# Side-chain substitutions in a minibinder against a Synergistales single-strand binding protein

A tyrosine on a β-strand, surrounded by histidines, leucines and charged side chains, marks the site studied here on a single-strand binding protein family protein from Synergistales. The binder is a helical minibinder of 83 residues. All structures and effects are computed, and none comes from experiment.

Target sequence: MEDLTLKEKLGVNEVRVSGYLHFLSGESIKENRCGRYFQCSLRRDFIDINGEPRHDYLLMRTYDPQIEETLCSLEDGAPIYIEGEARSSLGSGKMYILIKSVTPLS

Starting binder: SERLRRLQERIRRLFERFVAAEGGEGSKEGRQLRAQYEKVMRLFAEVPVSDSTVRDIEDHLEPVGDADDLLFFLDIAAHILRQ

Here is the predicted structure of the unmutated complex.
Amino acid sequence: MEDLTLKEKLGVNEVRVSGYLHFLSGESIKENRCGRYFQCSLRRDFIDINGEPRHDYLLMRTYDPQIEETLCSLEDGAPIYIEGEARSSLGSGKMYILIKSVTPLS
Amino acid sequence: SERLRRLQERIRRLFERFVAAEGGEGSKEGRQLRAQYEKVMRLFAEVPVSDSTVRDIEDHLEPVGDADDLLFFLDIAAHILRQ
């Protein structure tokens, strides 16, 4: 970190996360001005700072048909590992993971 | 429980607001929203729900600002209730 220029430090955007694939019950295929994309979520189970069991559902997108094909070949609830970027949605600003790769873990 | 009742009422109010914004149940989006809403309400009636589970579900309501957000929330709620 200390050997990086400011430009290089500001370029860091790497997400590595695992969890269980969760398909949306609504329409997963959507379109915006950047194109057609597939949307799903990643469920993570954890114990919060108060000691209570909690669930996160991290919204994910891909514009890559090969990644979509991989996701759609899996069952809902399949354990997966994701590499991607933290992004915000156009218009609403809500956070999602832009998927770069999916690795099935089972 | 009283927390569960309040959560259900919040969900109902959001559902009514956002289904109207989608053009009512004459639209595909409004019908999808109603179907998922009814599924979740059925699960609340069928499954014993602890206050801890209510809090887990409740926290996903905060970012709901439109019909798509509500639909995603309802997916999450259904999934948690079946755990």

Each step is compared with the parent sequence, the best design up to that point, and its substitutions are carried forward only if it improves on that design. Residues belong to the binder unless assigned to the target.

1. Phe18His/Gln83Leu replaces a helix 1 residue without steady target contact and the terminal glutamine, which grazes target Arg43 and His55. The variant is superior by the score and is kept. Leu83 packs against both residues, plausibly adding nonpolar contact, although His18 may contribute indirectly.

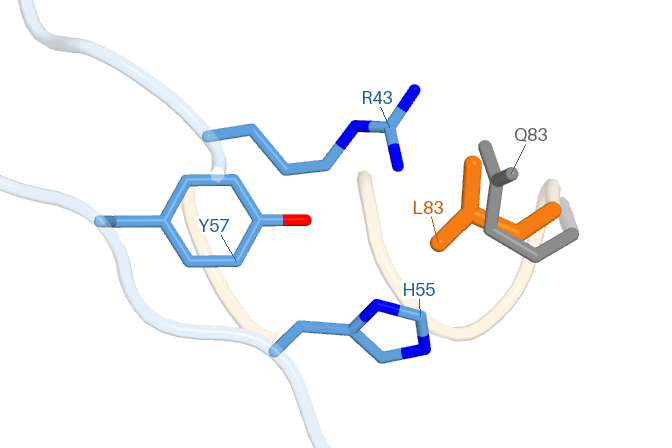
Gln83Leu with target Arg43, His55 and Tyr57, showing the old side chain in gray, the new in orange and the target residues in blue. Here and below, any dashes link polar atoms that lie close in one sampled model; only those that persist from model to model count as bonds in the text.

2. Gln32Val/Asp56Glu alters a glutamine that brushes target Glu27 and an aspartate lying against target Arg54 and His55. It comes out behind in the prediction. Glu56 adds a hydrogen bond to target His55, but Gln36 and Asp75 lose theirs to target Ser25 and His22, which may outweigh the gain.

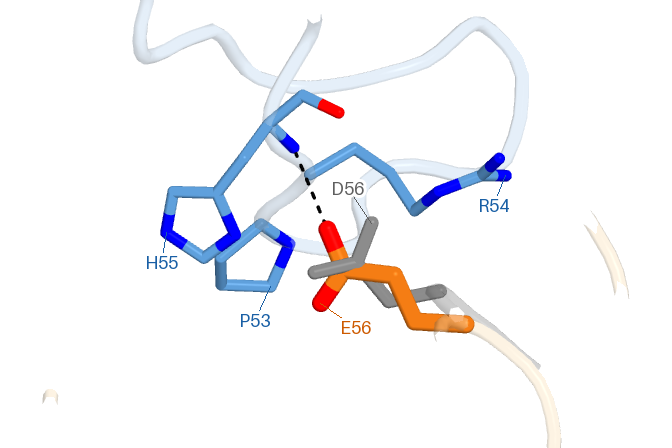
Asp56Glu beside target Pro53, Arg54 and His55.

3. In Asp59Tyr/Phe72Asn, the original aspartate forms a salt bridge with target Arg54, and the phenylalanine rests on target Leu24, Ser41 and Leu59. The pair is predicted to diminish binding. Tyr59 offers packing without charge and Asn72 scarcely reaches target Leu24, so either loss could be responsible.

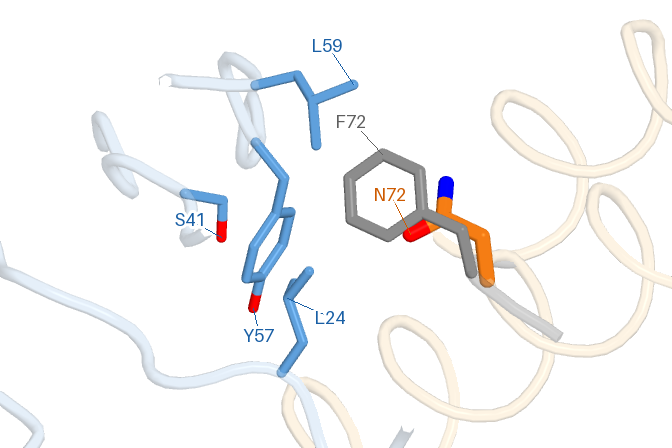
Phe72Asn with target Leu24, Ser41, Tyr57 and Leu59.

4. Gln32Val/His79Ser revisits the glutamine near target Glu27 and replaces a histidine touching target His22, Arg43 and Tyr57. This design comes out ahead in the prediction and becomes the parent sequence. Ser79 retains a hydrogen bond to target Tyr57, which Phe72 now contacts too. The smaller residue may let helix 4 settle closer, though its effect is not separated from that of Val32.

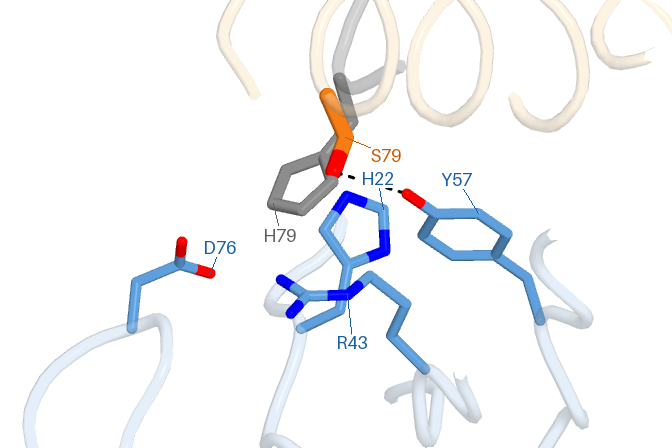
His79Ser with target His22, Arg43 and Tyr57.

5. Ser79Gln/Ile80Arg/Leu83Gln changes residues that together cover target Arg43, His55 and Tyr57. The result is far inferior by the score, and the binder cannot be placed reliably. Trading nonpolar side chains for polar ones, including a positive charge near target Arg43, is a possible cause.

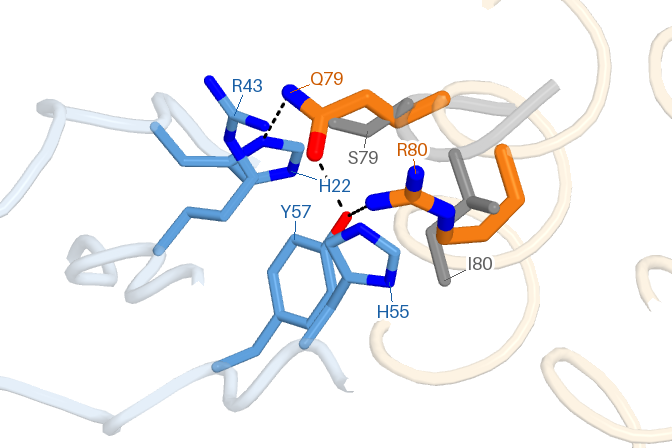
Ser79Gln and Ile80Arg with target His22, Arg43, His55 and Tyr57.

6. Asp68Tyr/Phe72Met/Ile80Gly replaces the salt-bridge partner of target Lys30, the ring on target Leu24 and Leu59, and the isoleucine on target His55 and Tyr57. It is predicted to be very harmful. No dependable complex emerges, perhaps because helix 4 gives up hydrophobic bulk in separate places at once.

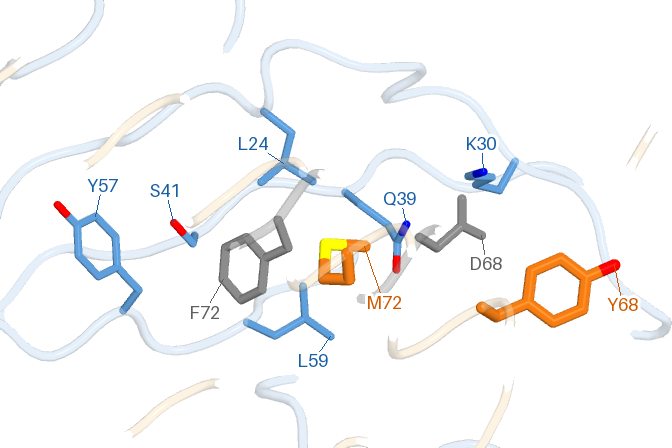
Phe72Met and Asp68Tyr with target Leu24, Lys30, Tyr57 and Leu59.

7. Glu2Arg/Gly65Lys involves positions in helix 1 and a loop, neither in steady contact with the target. The pair is predicted to boost binding and is retained. The new residues form no lasting contacts either, so the interface does not explain the gain.

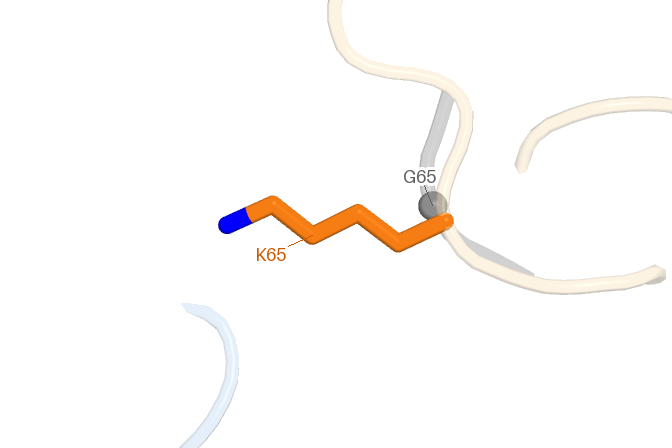
Gly65Lys, with no target residue near enough to draw.

8. Ala35Arg/Lys39Arg/Asp56Glu combines two helix 2 positions lacking steady contacts with the aspartate that engages target Arg54 and the backbone of target His55. By the score, the variant is inferior. Neither arginine engages the target. Glu56 gains contact with target His55 while Ile80 loses it, and Asp59 stops packing against target Arg54, possibly a poor exchange.

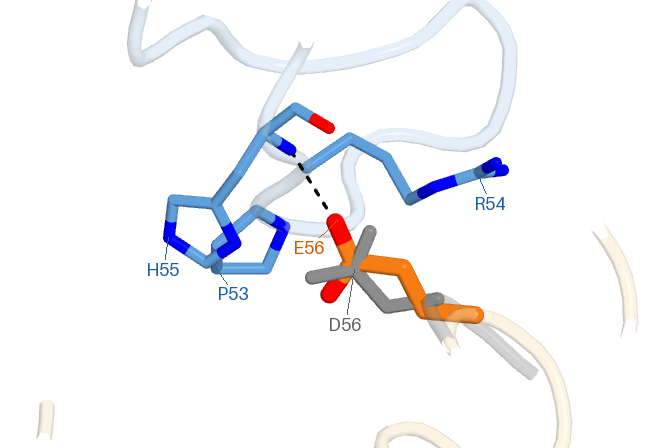
Asp56Glu with target Pro53, Arg54 and His55.

9. Arg55Met/Leu83Glu replaces an arginine paired with target Glu52 and the leucine against target Arg43 and His55. It falls far behind in the prediction. Met55 cannot form the salt bridge, and Glu83, although hydrogen-bonded to target His55, sits near the like charge of target Asp45. Both electrostatic changes probably contribute.

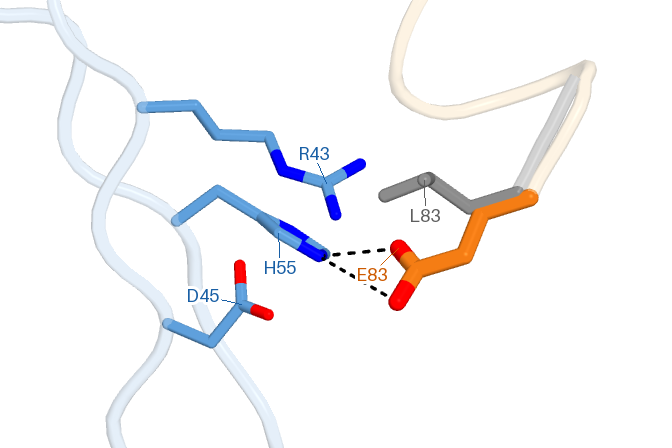
Leu83Glu with target Arg43, Asp45 and His55.

10. Lys28Phe/Phe72Tyr/Ser79Tyr alters a lysine paired with target Glu27 and two residues touching target Tyr57. Binding is predicted to diminish sharply, and the binder's position becomes uncertain. The larger tyrosines may crowd the interface, but removal of the lysine's charge could also matter.

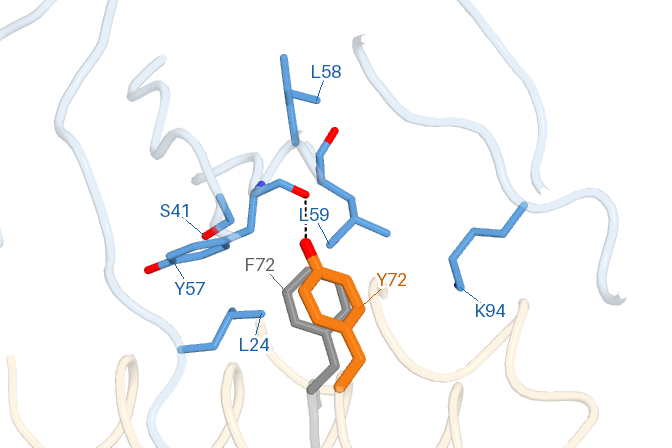
Phe72Tyr with target Leu24, Ser41, Tyr57 and Leu59.

11. Ala35Arg/Asp56Glu/Ile57Leu again lengthens the aspartate beside target Arg54 and His55, and changes two residues without steady contacts. The combination is predicted to be helpful and is carried forward. Arg35 hydrogen-bonds to the backbone of target Ser25, while Glu56 keeps the salt bridge and adds a hydrogen bond to target His55. The design differs from step 8 only in having Leu57 and keeping Lys39, so these residues may influence how the contacting side chains are presented.

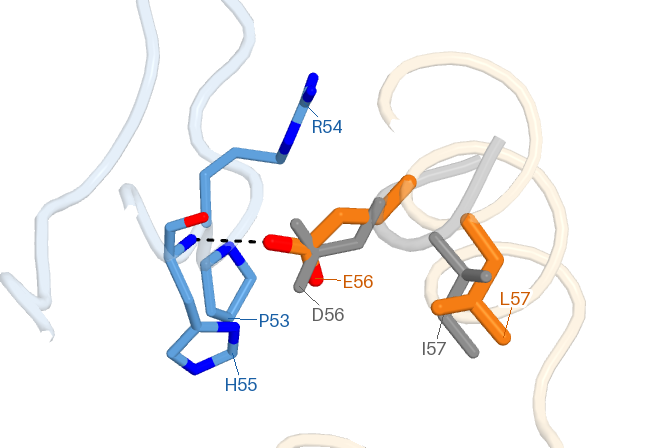
Asp56Glu and Ile57Leu with target Pro53, Arg54 and His55.

12. Asp66Asn/Asp75Gly replaces a loop residue that skims target Lys94 and a helix 4 aspartate hydrogen-bonded to the side chain and backbone of target Ser25. The score rates it far inferior. Asn66 has no steady contact, and Gly75 makes only glancing ones. The lost hydrogen bonds and glycine's low helix propensity are likely reasons.

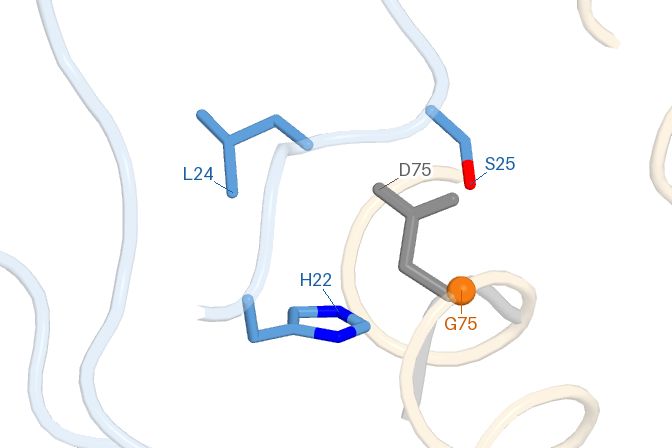
Asp75Gly with target His22, Leu24 and Ser25.

13. Arg35Phe/Glu56Met exchanges the arginine bonded to target Ser25 and the glutamate engaging target Arg54 and His55. It comes out well behind in the prediction. Phe35 makes no lasting contact and Met56 merely leans on target His55, suggesting that hydrophobic bulk cannot replace these polar interactions.

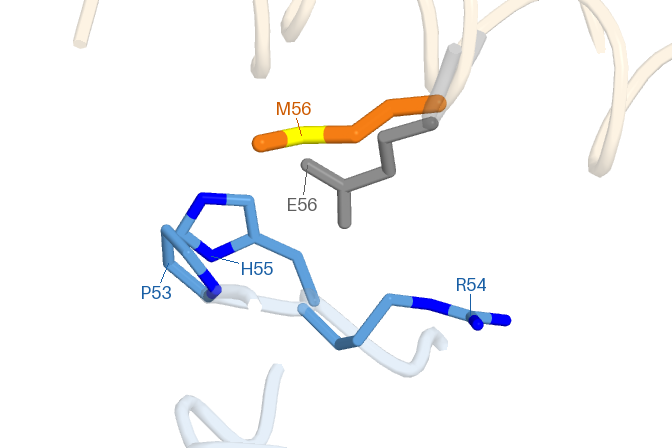
Glu56Met with target Pro53, Arg54 and His55.

14. Ile76Trp/Leu83Ser changes the isoleucine against target Tyr57 and the leucine against target Arg43 and His55. The pair is predicted to be severely harmful, leaving no trustworthy arrangement of the chains. Tryptophan may be too large for its space, and serine too small and polar to replace leucine.

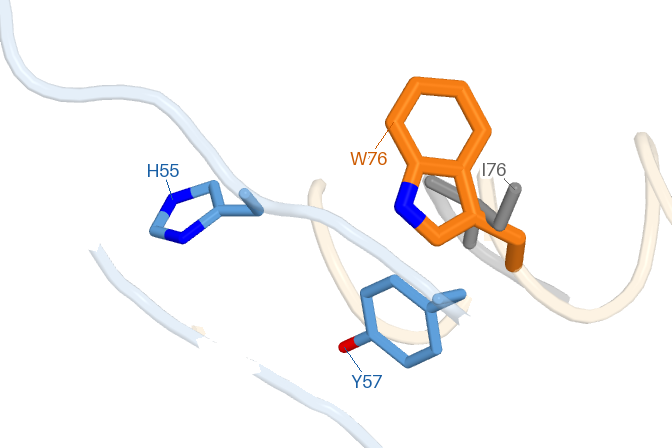
Ile76Trp with target His55 and Tyr57.

15. In Gln36Lys/Ile80Arg, the original residues lie against target Ser25 and against target His55 and Tyr57, respectively. Predicted binding drops steeply, and the complex is not modelled with confidence. Ile80Arg also appears in step 5, which suggests that a long, charged side chain fits poorly here, although neither step isolates it.

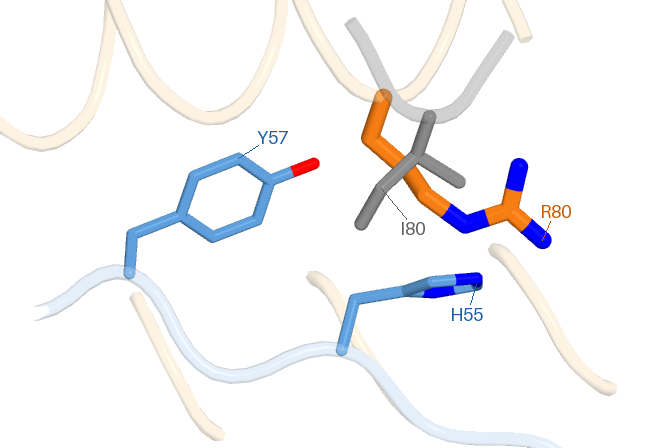
Ile80Arg with target His55 and Tyr57.

16. Leu71Glu/Ile80Met alters a leucine lightly touching target Ser25 and Gly26, and the same isoleucine on target His55 and Tyr57. The design is markedly inferior by the score. Met80 retains only the tyrosine contact, and Glu71 approaches target Glu27. Poorer packing and charge repulsion are both plausible causes.

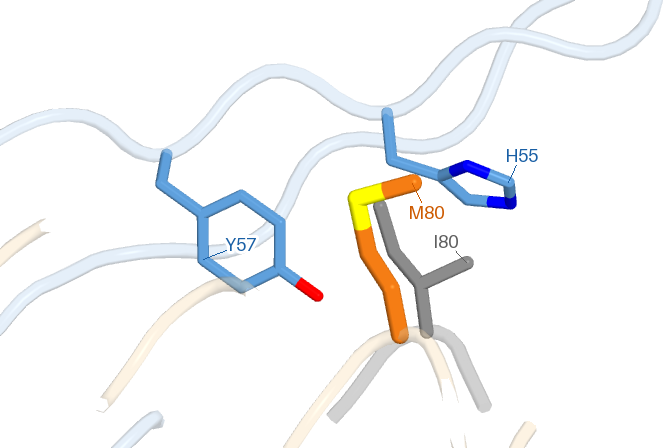
Ile80Met with target His55 and Tyr57.

17. Lys28Glu/Asp69Asn replaces a lysine that now only brushes target Glu27 and an aspartate paired with target Lys94. It is predicted to be harmful. Glu28 has no steady contact and Asn69 hardly reaches that target lysine, so the missing salt bridge is a likely contributor.

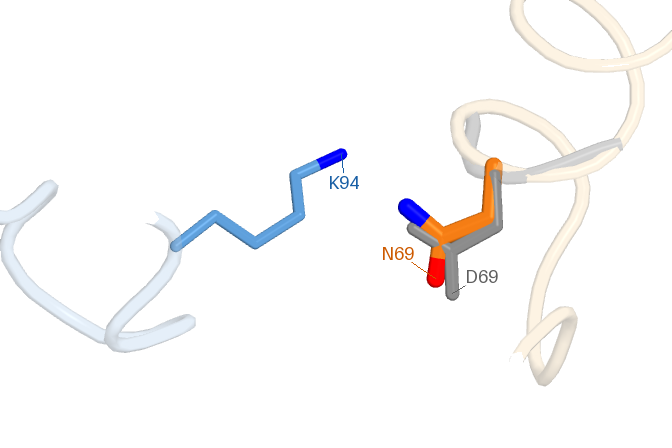
Asp69Asn with target Lys94.

18. Glu56Arg/Phe72Tyr changes the glutamate paired with target Arg54 and the ring on target Leu24, Ser41, Tyr57 and Leu59. The variant comes out far behind in the prediction, with no reliable placement. Arg56 would probably repel target Arg54, and the added hydroxyl, as in step 10, may suit the largely nonpolar patch poorly.

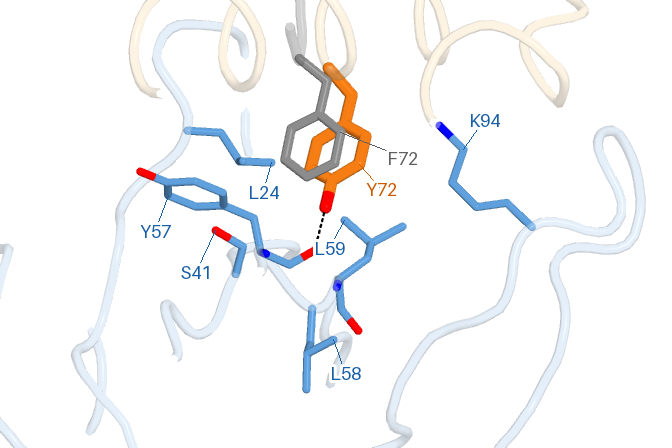
Phe72Tyr among target Leu24, Ser41, Tyr57 and Leu59.

The best design is that of step 11, which is far superior to the starting binder by the score and has a confidently predicted interface. It carries Glu2Arg/Phe18His/Gln32Val/Ala35Arg/Asp56Glu/Ile57Leu/Gly65Lys/His79Ser/Gln83Leu.

Final binder: SRRLRRLQERIRRLFERHVAAEGGEGSKEGRVLRRQYEKVMRLFAEVPVSDSTVRELEDHLEPVKDADDLLFFLDIAASILRL

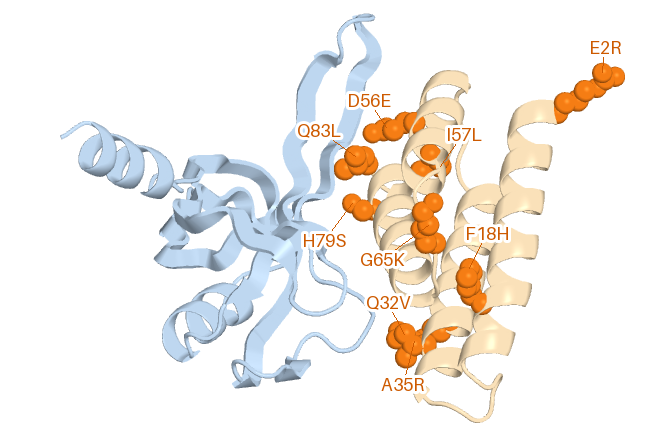
The final complex, with the target in pale blue, the binder in pale orange and side chains that differ from the start as orange spheres.

The predictions favor a binder that covers target Tyr57 and its neighbors with closely fitting, mostly nonpolar side chains. Phe72 spans that tyrosine and target Leu24 and Leu59, Ile76 and Ile80 continue the packing along helix 4, and Leu83 extends it to target Arg43 and His55. A small hydrogen-bonding residue, serine, suffices at position 79.

Around this core, the predictions favor complementary polar groups. Acidic residues at positions 56 and 59 face target Arg54, Arg55 pairs with target Glu52, and Asp69 pairs with target Lys94, while Asp75 and Arg35 hydrogen-bond to target Ser25. Whether a design with glutamate at position 56 surpasses one with aspartate depends on the accompanying substitutions.

Because every step combines substitutions, these single-position preferences remain inferences. Taken together, the predictions argue against neutralizing or reversing the paired charges, placing acids near target Asp45 or Glu27, introducing glycine into helix 4, and putting charged, polar or oversized side chains at its nonpolar packing positions.